The starting design is a nanobody modelled against ribosome-binding factor A from an unclassified Candidatus Omnitrophota bacterium.

Target: MGRIDRVNQEVKKEVSRVIFQELSDPRLSLVTITSVDVSRDLRNAKIKFSVLGEEKQIQAAQNALNSARGLIRKFVGKNVRMRYTPEINFEYDQSLASSARIDQTLQEIDDERQEDHSGNKEE

Starting nanobody: QVQLQESGGGLVQAGGSLRLSCVASGRIDSKWAMVWFRQAPGKERKFVAAIRGGVITLAESVKGRFTISRDNAKNTVHLQMNSLKPEDTAVYYCHSLLQEYLIDYWGKGTQVTVSS

Structure prediction before any mutation:
């Protein structure tokens, strides 16, 4: 269980890094990689993304990711230790990315509130 | 932690202009996307404009009328709204997002009302 989860996180970090540090495509500037699911045989990676924008920006981002797939795969193979470098497929994440980001923000607030919130739990 | 405060909303006649500002309490550098959303009564919150590292995206409905800019010295993002229409009436929300870490913050909103 821990091995594939670590692979997923390493691929996610590397894909995100490549998008923001190696690719200078403005269609990708507002893209967020939300999840990575690498198959257990390491042959395929489903990578989900969200986009700040409307349907046109989503389609433009999908097209840009598809066009950069080979280059992104090259960086993943170079910088992530795996027996095989998976084929990479990008899919728009239809879940509410704002909800996921809100949950992370609330987790940070909860951590701070656990230290500060001795007076507010009465209700 | 980052708190966002919008200002500059108000009542304006159609064809007029307003300039919205969003001030961040913490340091927000060029890696942060700064975003404007708006929500009309009874409608879903909709994307208006975003800026990250000098790259700008505008909703099609505001293209040519709205511009977004960033003032690093004041830790502020602006939305310049020209040629305002009644359909631009909404609460405008500032949103900041650090995409690599999925960290985001929302402002409380500022009301914009465009009368005919």
């Amino acid at each position: 269980m821990g091995r594939i989860d670590r692979v997923n996180q390493e691929v996610k970090k590397e894909v995100s890094r490549v998008i923001f540090q190696e690719l200078s495509d403005p269609r990708l500037s507002l893209v967020t990689i939300t999840s990575v699911d690498v198959s257990r045989d390491l042959r395929n990676a489903k990578i989900k993304f969200s986009v700040l924008g409307e349907e046109k920006q989503i389609q433009a981002a999908q097209n840009a990711l598809n066009s950069a797939r080979g280059l992104i795969r090259k960086f993943v193979g170079k910088n992530v230790r795996m027996r095989y470098t998976p084929e990479i497929n990008f899919e728009y994440d239809q879940s509410l990315a704002s909800s996921a980001r809100i949950d992370q923000t609330l987790q940070e607030i909860d951590d701070e509130r656990q230290e500060d919130h001795s007076g507010n739990k009465e209700e | 932690q980052v708190q966002l405060q919008e200002s500059g909303g108000g009542l304006v006649q159609a064809g007029g202009s307003l300039r919205l500002s969003c001030v961040a309490s913490g340091r927000i550098d060029s890696k942060w996307a700064m975003v404007w959303f708006r929500q009309a009564p009874g409608k879903e919150r909709k994307f208006v404009a975003a800026i990250r590292g000098g790259v700008i995206t505008l909703a099609e409905s505001v293209k040519g009328r709205f511009t977004i800019s960033r003032d690093n010295a004041k830790n502020t993002v602006h939305l310049q709204m020209n040629s305002l229409k009644p359909e631009d009436t909404a609460v405008y929300y500032c949103h900041s997002l650090l995409q690599e870490y999925l960290i985001d913050y929302w402002g409380k909103g500022t009301q914009v009302t465009v009368s005919s």

Numbering runs sequentially along each chain, not by an antibody scheme. All structures and binding effects here are computed, not measured, and may be mistaken.

In CDR2, R52 rests on target F20, A50 on target L30, V55 on target P26 and S29, and T57 on target Q57. In CDR3, Q99 and E100 also meet target F20, and L102 covers target T32. Framework F47 lies against target L52 and G53, while E60 makes a backbone hydrogen bond to target E54. Each candidate is compared with the parent, the best design so far, and mutations are always in the binder.

True or false: R52→N, A59→K and D104→Q would cost the binder some of its binding. R52 leans on target F20, while A59 and D104 only graze target E54 and I102.

Result: True, predicted binding falls. No reliable pose emerges, so the three cannot be judged separately. The starting design remains the parent.

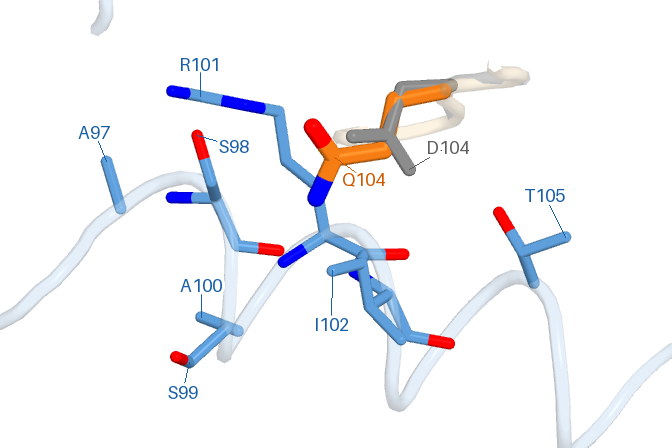
D104→Q laid onto the parent's pose near target R101 and I102, with the old side chain gray, the new one orange and target residues blue. In every panel, a dashed line is a polar contact in that particular model; only those that persist from model to model count as bonds in the text.

Is R52→F with E100→D and D104→A harmful or helpful? R52 and E100 both contact target F20, and D104 is peripheral.

Result: Harmful, the prediction suggests, and the parent stays. The complex is uncertain, though disturbing two partners of target F20 is a plausible cause.

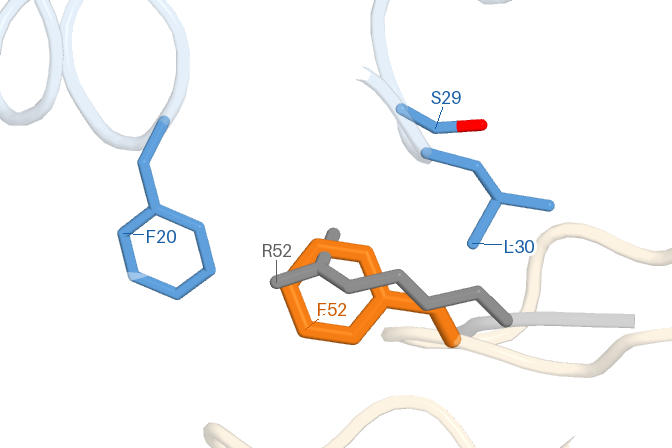
R52→F with target F20, S29 and L30.

Does D104→Y alone do anything to binding? This CDR3 aspartate just brushes target I102.

Result: Yes, it greatly strengthens predicted binding, and Y104 is carried forward. The binder shifts, leaving the tyrosine lightly touching target D103 and Q107. Shedding a negative charge near an acidic stretch may help, but such faint contacts do not explain so large a gain.

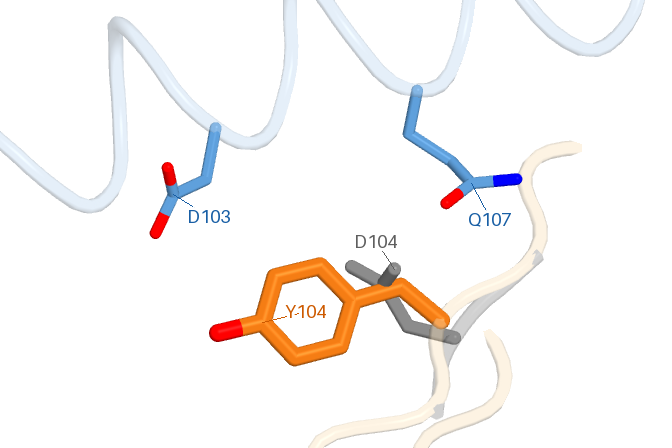
D104→Y with target D103 and Q107, the old binder laid onto the new pose.

How should G54→T, V55→T and Y101→F together be ranked against the parent? V55 sits on target S29, and the other two have no lasting contact.

Result: Above the parent in predicted binding, so all three are kept. The pose moves, and T55 hydrogen-bonds to target S29 while packing against it and target L30. Threonine offers a hydroxyl on a valine-sized frame, which may suit this partly polar spot, though its share of the gain is unknown.

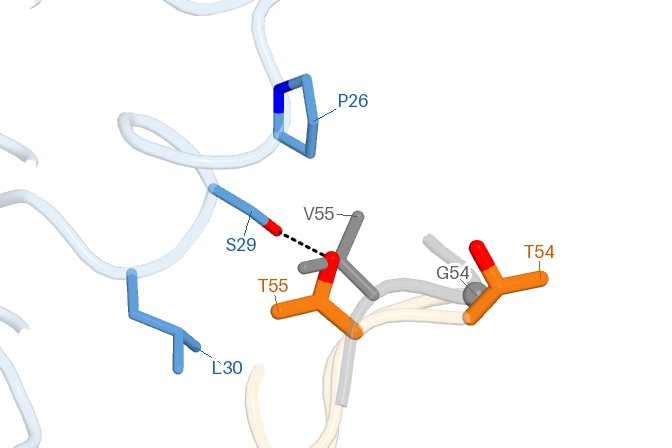
V55→T and G54→T with target P26, S29 and L30.

True or false: V35→I, A59→E and Y104→F would weaken binding. V35 in CDR1 contacts target L52, A59 skims target E54, and Y104 skims target D103 and D110.

Result: True, the computed loss is large, and the parent stands. With no dependable pose, crowding at target L52, repulsion from target E54 and the missing tyrosine hydroxyl all remain possible causes.

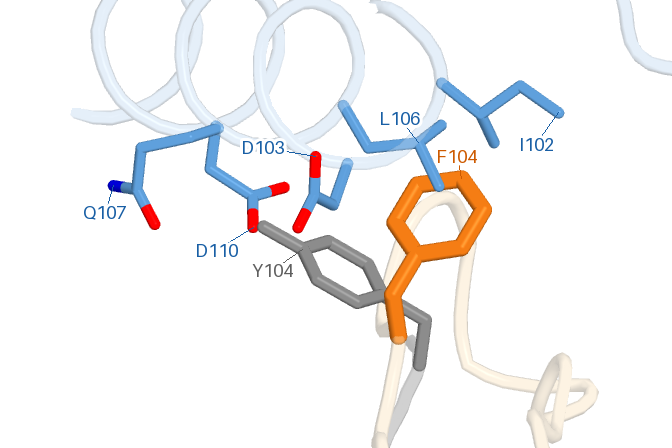
Y104→F laid onto the parent's pose near target D103, Q107 and D110.

Is G53→K with T57→V and Q99→P harmful or helpful? G53 has no steady partner, and T57 meets target Q57. Q99 packs against target F20 and L30 and hydrogen-bonds to the backbone of target S29 and V31.

Result: Helpful, according to the prediction, and this becomes the parent. P99 keeps only target F20, V57 adds target L30, and K53 stays free. R52 now bonds to the target S29 backbone, F37 reaches target L52, and L97 reaches target T32. Meanwhile A50 loses its packing on target L30, and E100 its packing on target R17 and Q21. New nonpolar contacts and a stiffer CDR3 may outweigh the lost glutamine bonds.

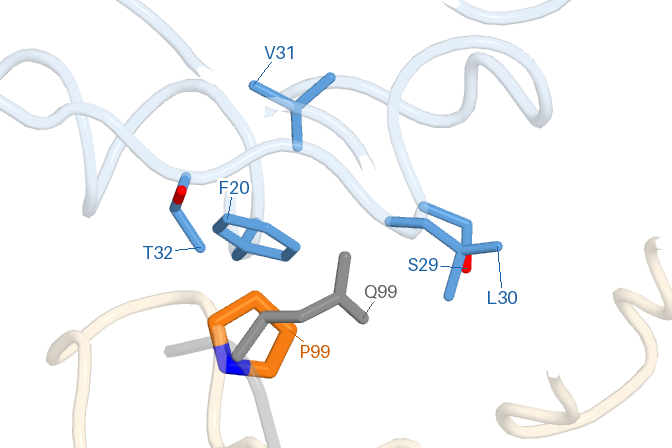
Q99→P with target F20, S29, L30 and V31.

Does L97→I with Y104→H change binding at all? L97 lies against target T32 and L52, and Y104 grazes target D103.

Result: Yes, it sharply weakens modelled binding, so neither is kept. In a shifted pose, I97 scarcely reaches its two partners and H104 has none. Isoleucine branches nearer the backbone and may fit less well, but the tyrosine is gone too.

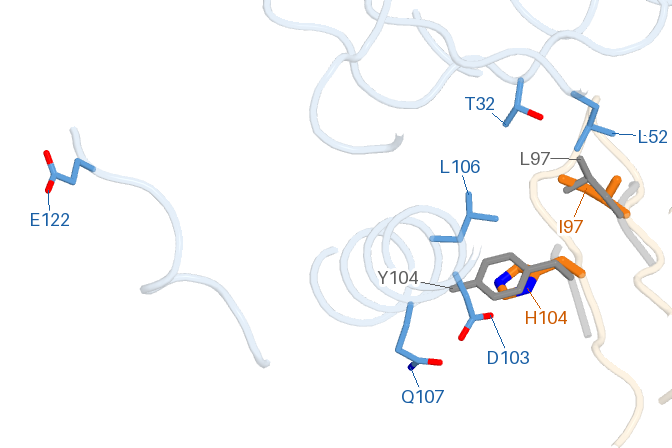
Y104→H and L97→I with target T32, L52 and D103.

Where should A59→H, E100→M and Y105→V rank against the parent? E100 packs against target S16 and F20 and hydrogen-bonds to target Q21. A59 and Y105 brush target E54 and Q107.

Result: Far below it in the prediction, with no trustworthy pose, and the parent stays. Methionine is a poor substitute for glutamate as a hydrogen-bond acceptor, which may be part of the cost.

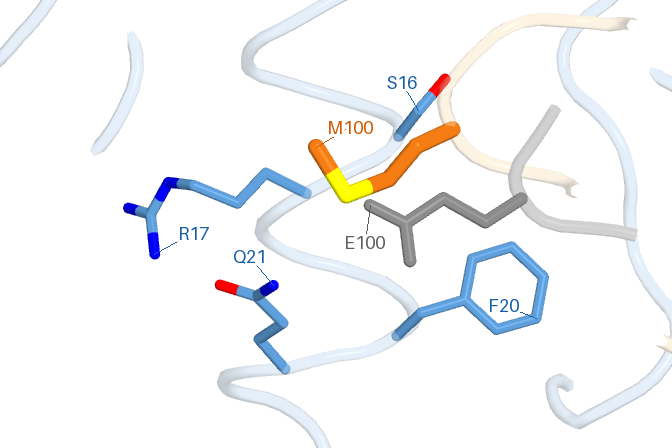
E100→M with target S16, R17, F20 and Q21.

True or false: A33→F, A50→M and L102→Y would cost some binding. Both alanines lightly touch target L30 and L52, and L102 rests on target T32.

Result: True, expected binding drops steeply, and the candidate is set aside. Its placement is uncertain, but three larger side chains may overfill the interface.

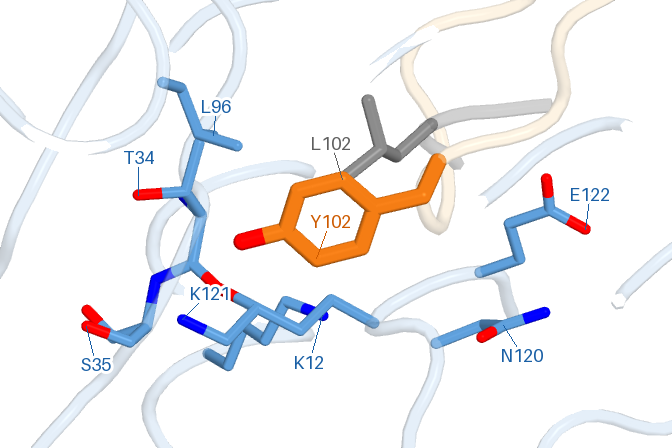
L102→Y laid onto the parent's pose near target K12, T34 and K121.

Is A59→D with Y104→H harmful or helpful? The old residues just reach target E54 and D103, respectively.

Result: Very harmful, as modelled, and the parent is unchanged. No clear pose is found. An acid beside target E54 could be repelled, although basic and neutral replacements at 59 have also appeared in weaker candidates, and Y104 is lost again.

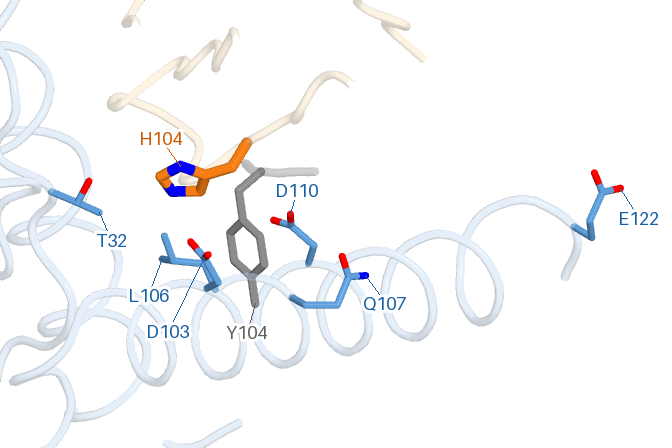
Y104→H with target D103, Q107 and D110.

Do R52→G, F101→I and Y105→F do anything to binding? R52 packs against target F20 and L30 and bonds to both the backbone and side chain of target S29. F101 contacts target E123, and Y105 grazes target Q107.

Result: Yes, they greatly weaken predicted binding and are dropped. There is no reliable complex to inspect, but glycine can supply neither arginine's long packing surface nor its side-chain hydrogen bonds.

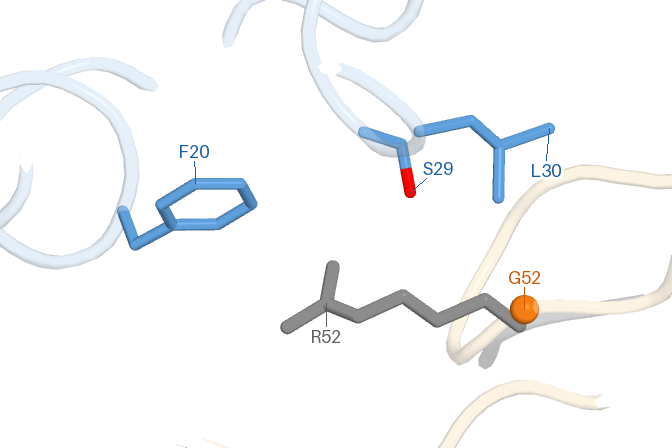
R52→G laid onto the parent's pose near target F20, S29 and L30.

How should R52→N, V57→W and P99→V be ranked? R52 engages target F20, S29 and L30, V57 lies on target L30 and Q57, and P99 meets target F20.

Result: Far below the parent in computed binding, so none is adopted. The pose is unresolved. Asparagine may be too short and tryptophan too bulky, and every candidate replacing R52 so far has fared worse.

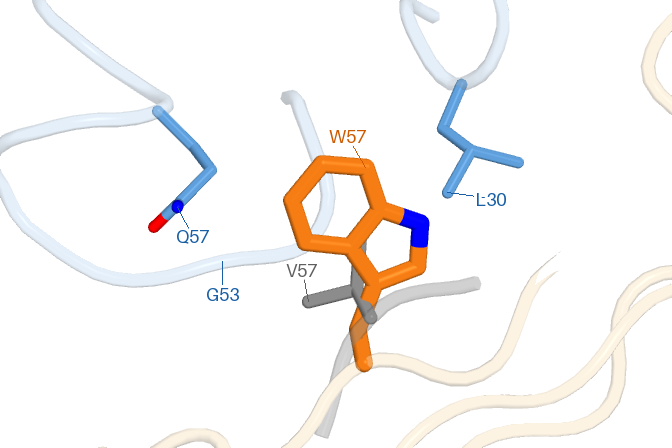
V57→W with target L30, G53 and Q57.

True or false: T55→W, L97→S and Y105→W would reduce binding. T55 bonds to target S29 and touches target L30, L97 covers target T32 and L52, and Y105 skims target Q107.

Result: True, the predicted loss is severe, and the parent holds. No convincing pose appears. Removing both the threonine hydroxyl and the leucine's nonpolar surface could contribute.

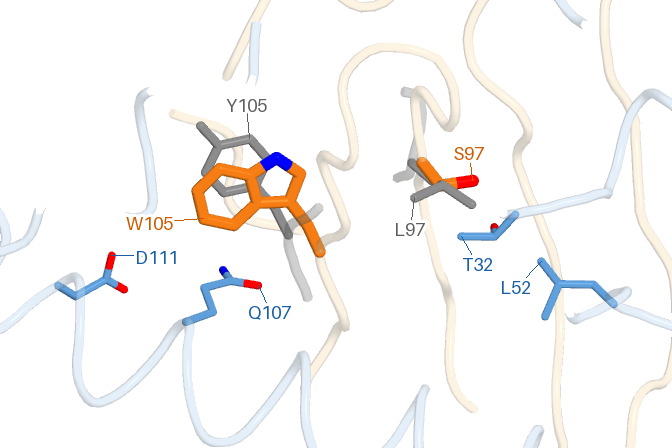
Y105→W and L97→S with target T32, L52 and Q107.

Is Y105→I by itself harmful or helpful? The tyrosine makes only glancing contact with target Q107.

Result: Strongly harmful in the model, so Y105 stays. The binder shifts and I105 has no steady partner. L102 gains target K12 and Y104 gains target T32, but R52 loses a hydrogen bond to target S29, L97 leaves target T32, and E100 leaves target S16. The tyrosine may support the shape of CDR3, which would explain effects so far away.

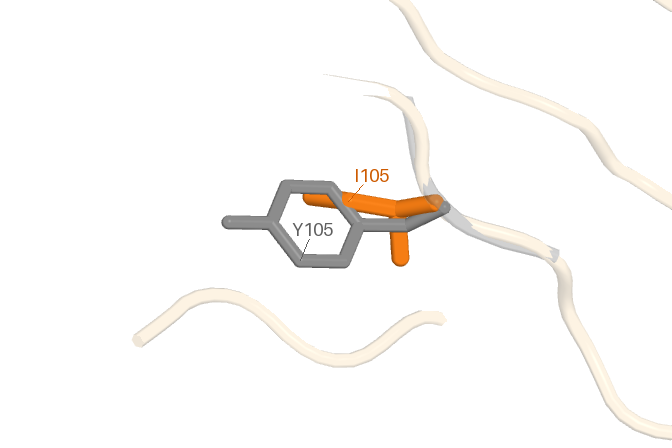
Y105→I, the old binder laid onto the new pose, with no target residue close enough to draw.

Do A59→Y, F101→K and Y104→M affect binding at all? The old residues brush target E54, pack on target E123 and brush target D103, respectively.

Result: Yes, expected binding becomes much weaker, and the parent is retained. In an altered pose Y59 packs against target E54, but K101 and M104 have no lasting contacts and L97 slips off target T32. The lysine forms no salt bridge with the target's acidic tail, and losing two CDR3 aromatics may matter more.

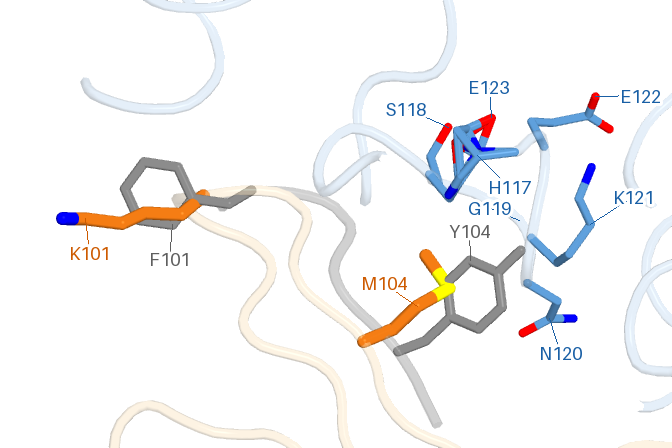
Y104→M and F101→K with target K121, E122 and E123.

Where should S30→E with L102→N rank? S30 in CDR1 has no steady contact, and L102 sits on target T32.

Result: Above the parent in predicted binding, and both are carried forward. E30 remains free, N102 still packs on target T32, and L97 loses that contact. A small polar residue may suit these polar surroundings, but the contacts do not explain the gain.

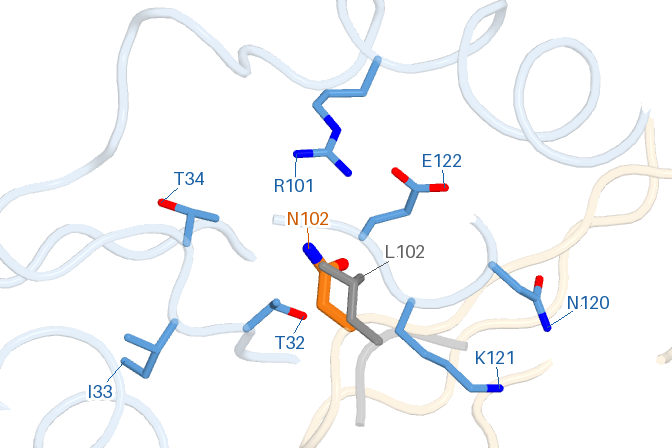
L102→N with target T32, T34 and K121.

True or false: A59→P, L97→V and E100→M would cost binding. A59 grazes target E54, L97 contacts target L52, and E100 packs on target S16 and F20 while bonding to target Q21.

Result: True, much predicted binding is lost, and the parent stays. The binder resettles with P59 on target E54 and M100 on target R17, F20 and Q21, without the hydrogen bond. K31 and L98 gain target F20, and A50 gains target L30. However, V97 and F37 are off target L52, and T55 loses its hold on target S29's hydrogen bond and on target L30. The added packing seems a poor trade for these anchors.

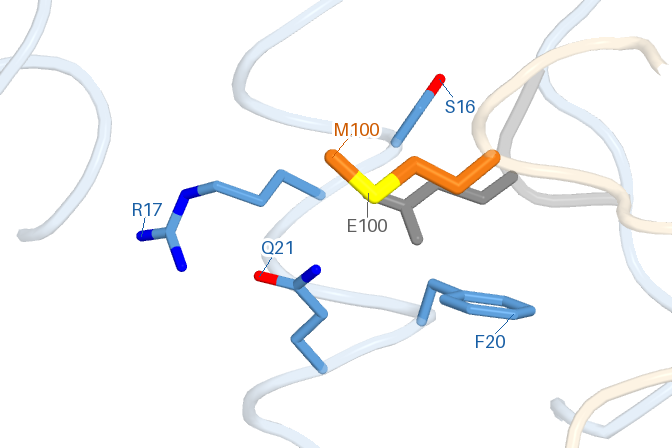
E100→M with target S16, R17, F20 and Q21.

Is V35→Y with T55→W and P99→L harmful or helpful? V35 meets target L52, T55 target S29 and L30, and P99 target F20.

Result: Very harmful, the calculation suggests, and none is kept. The pose is unreliable, but enlarging three contact residues at once could hold the surfaces apart.

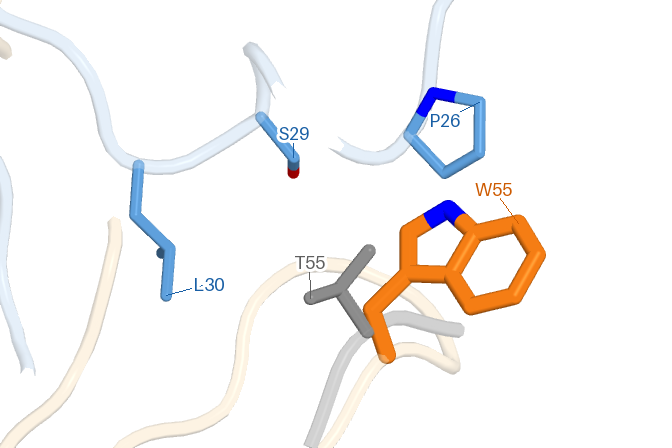
T55→W laid onto the parent's pose near target P26, S29 and L30.

Does P99→F with I103→Q do anything to binding? P99 rests on target F20, and I103 on target K121.

Result: Yes, it markedly weakens modelled binding, and the parent remains. The pose shifts, with F99 on target S29, L30 and V31 and Q103 hardly reaching target K121. K31 and K53 pick up target F20, while T55 leaves target L30, E100 leaves target S16, and N102 leaves target T32. The larger ring may displace the surrounding contacts, though the two mutations are not separated.

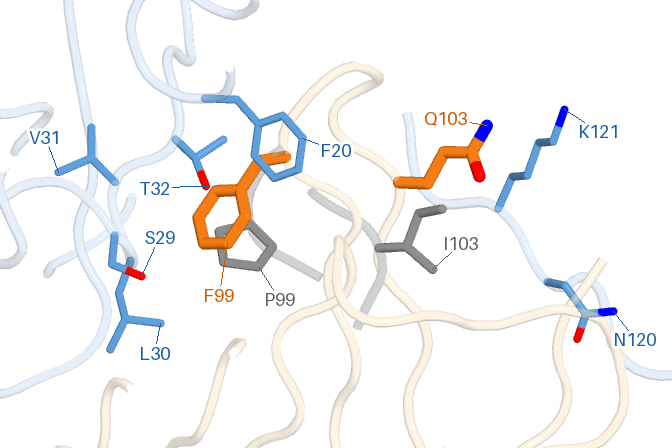
P99→F and I103→Q with target F20, S29, L30 and K121.

The best design overall carries S30→E, G53→K, G54→T, V55→T, T57→V, Q99→P, Y101→F, L102→N and D104→Y. It is predicted to bind far better than the start, with a confidently modelled interface.

Final nanobody: QVQLQESGGGLVQAGGSLRLSCVASGRIDEKWAMVWFRQAPGKERKFVAAIRKTTIVLAESVKGRFTISRDNAKNTVHLQMNSLKPEDTAVYYCHSLLPEFNIYYWGKGTQVTVSS

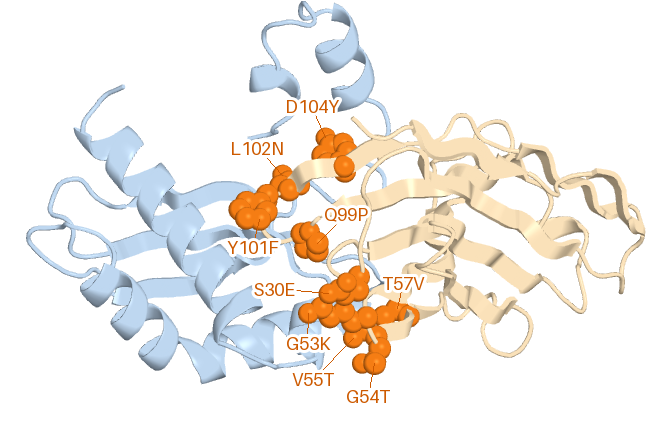
The final complex, target pale blue and binder pale orange, with side chains that differ from the start as orange spheres.

So what does this target want? The predictions favor close nonpolar cover of target F20, L30 and L52, edged with hydrogen bonds. V35, F37, F47 and L97 gather around target L52, V57 meets target L30, and compact P99 meets target F20. Long R52 and small T55 combine packing with bonds to target S29, E100 accepts a bond from target Q21, and E60 holds target E54 through a backbone bond. At the rim, N102 covers target T32 and I103 meets target K121.

The predictions also favor tyrosine at 104 and 105, the only positions tested alone, despite their faint contacts. They argue against bulky substitutions at 35, 55, 57 and 99, and against replacing R52, A59, L97 or E100, though each of those warnings rests on mutations made in combination.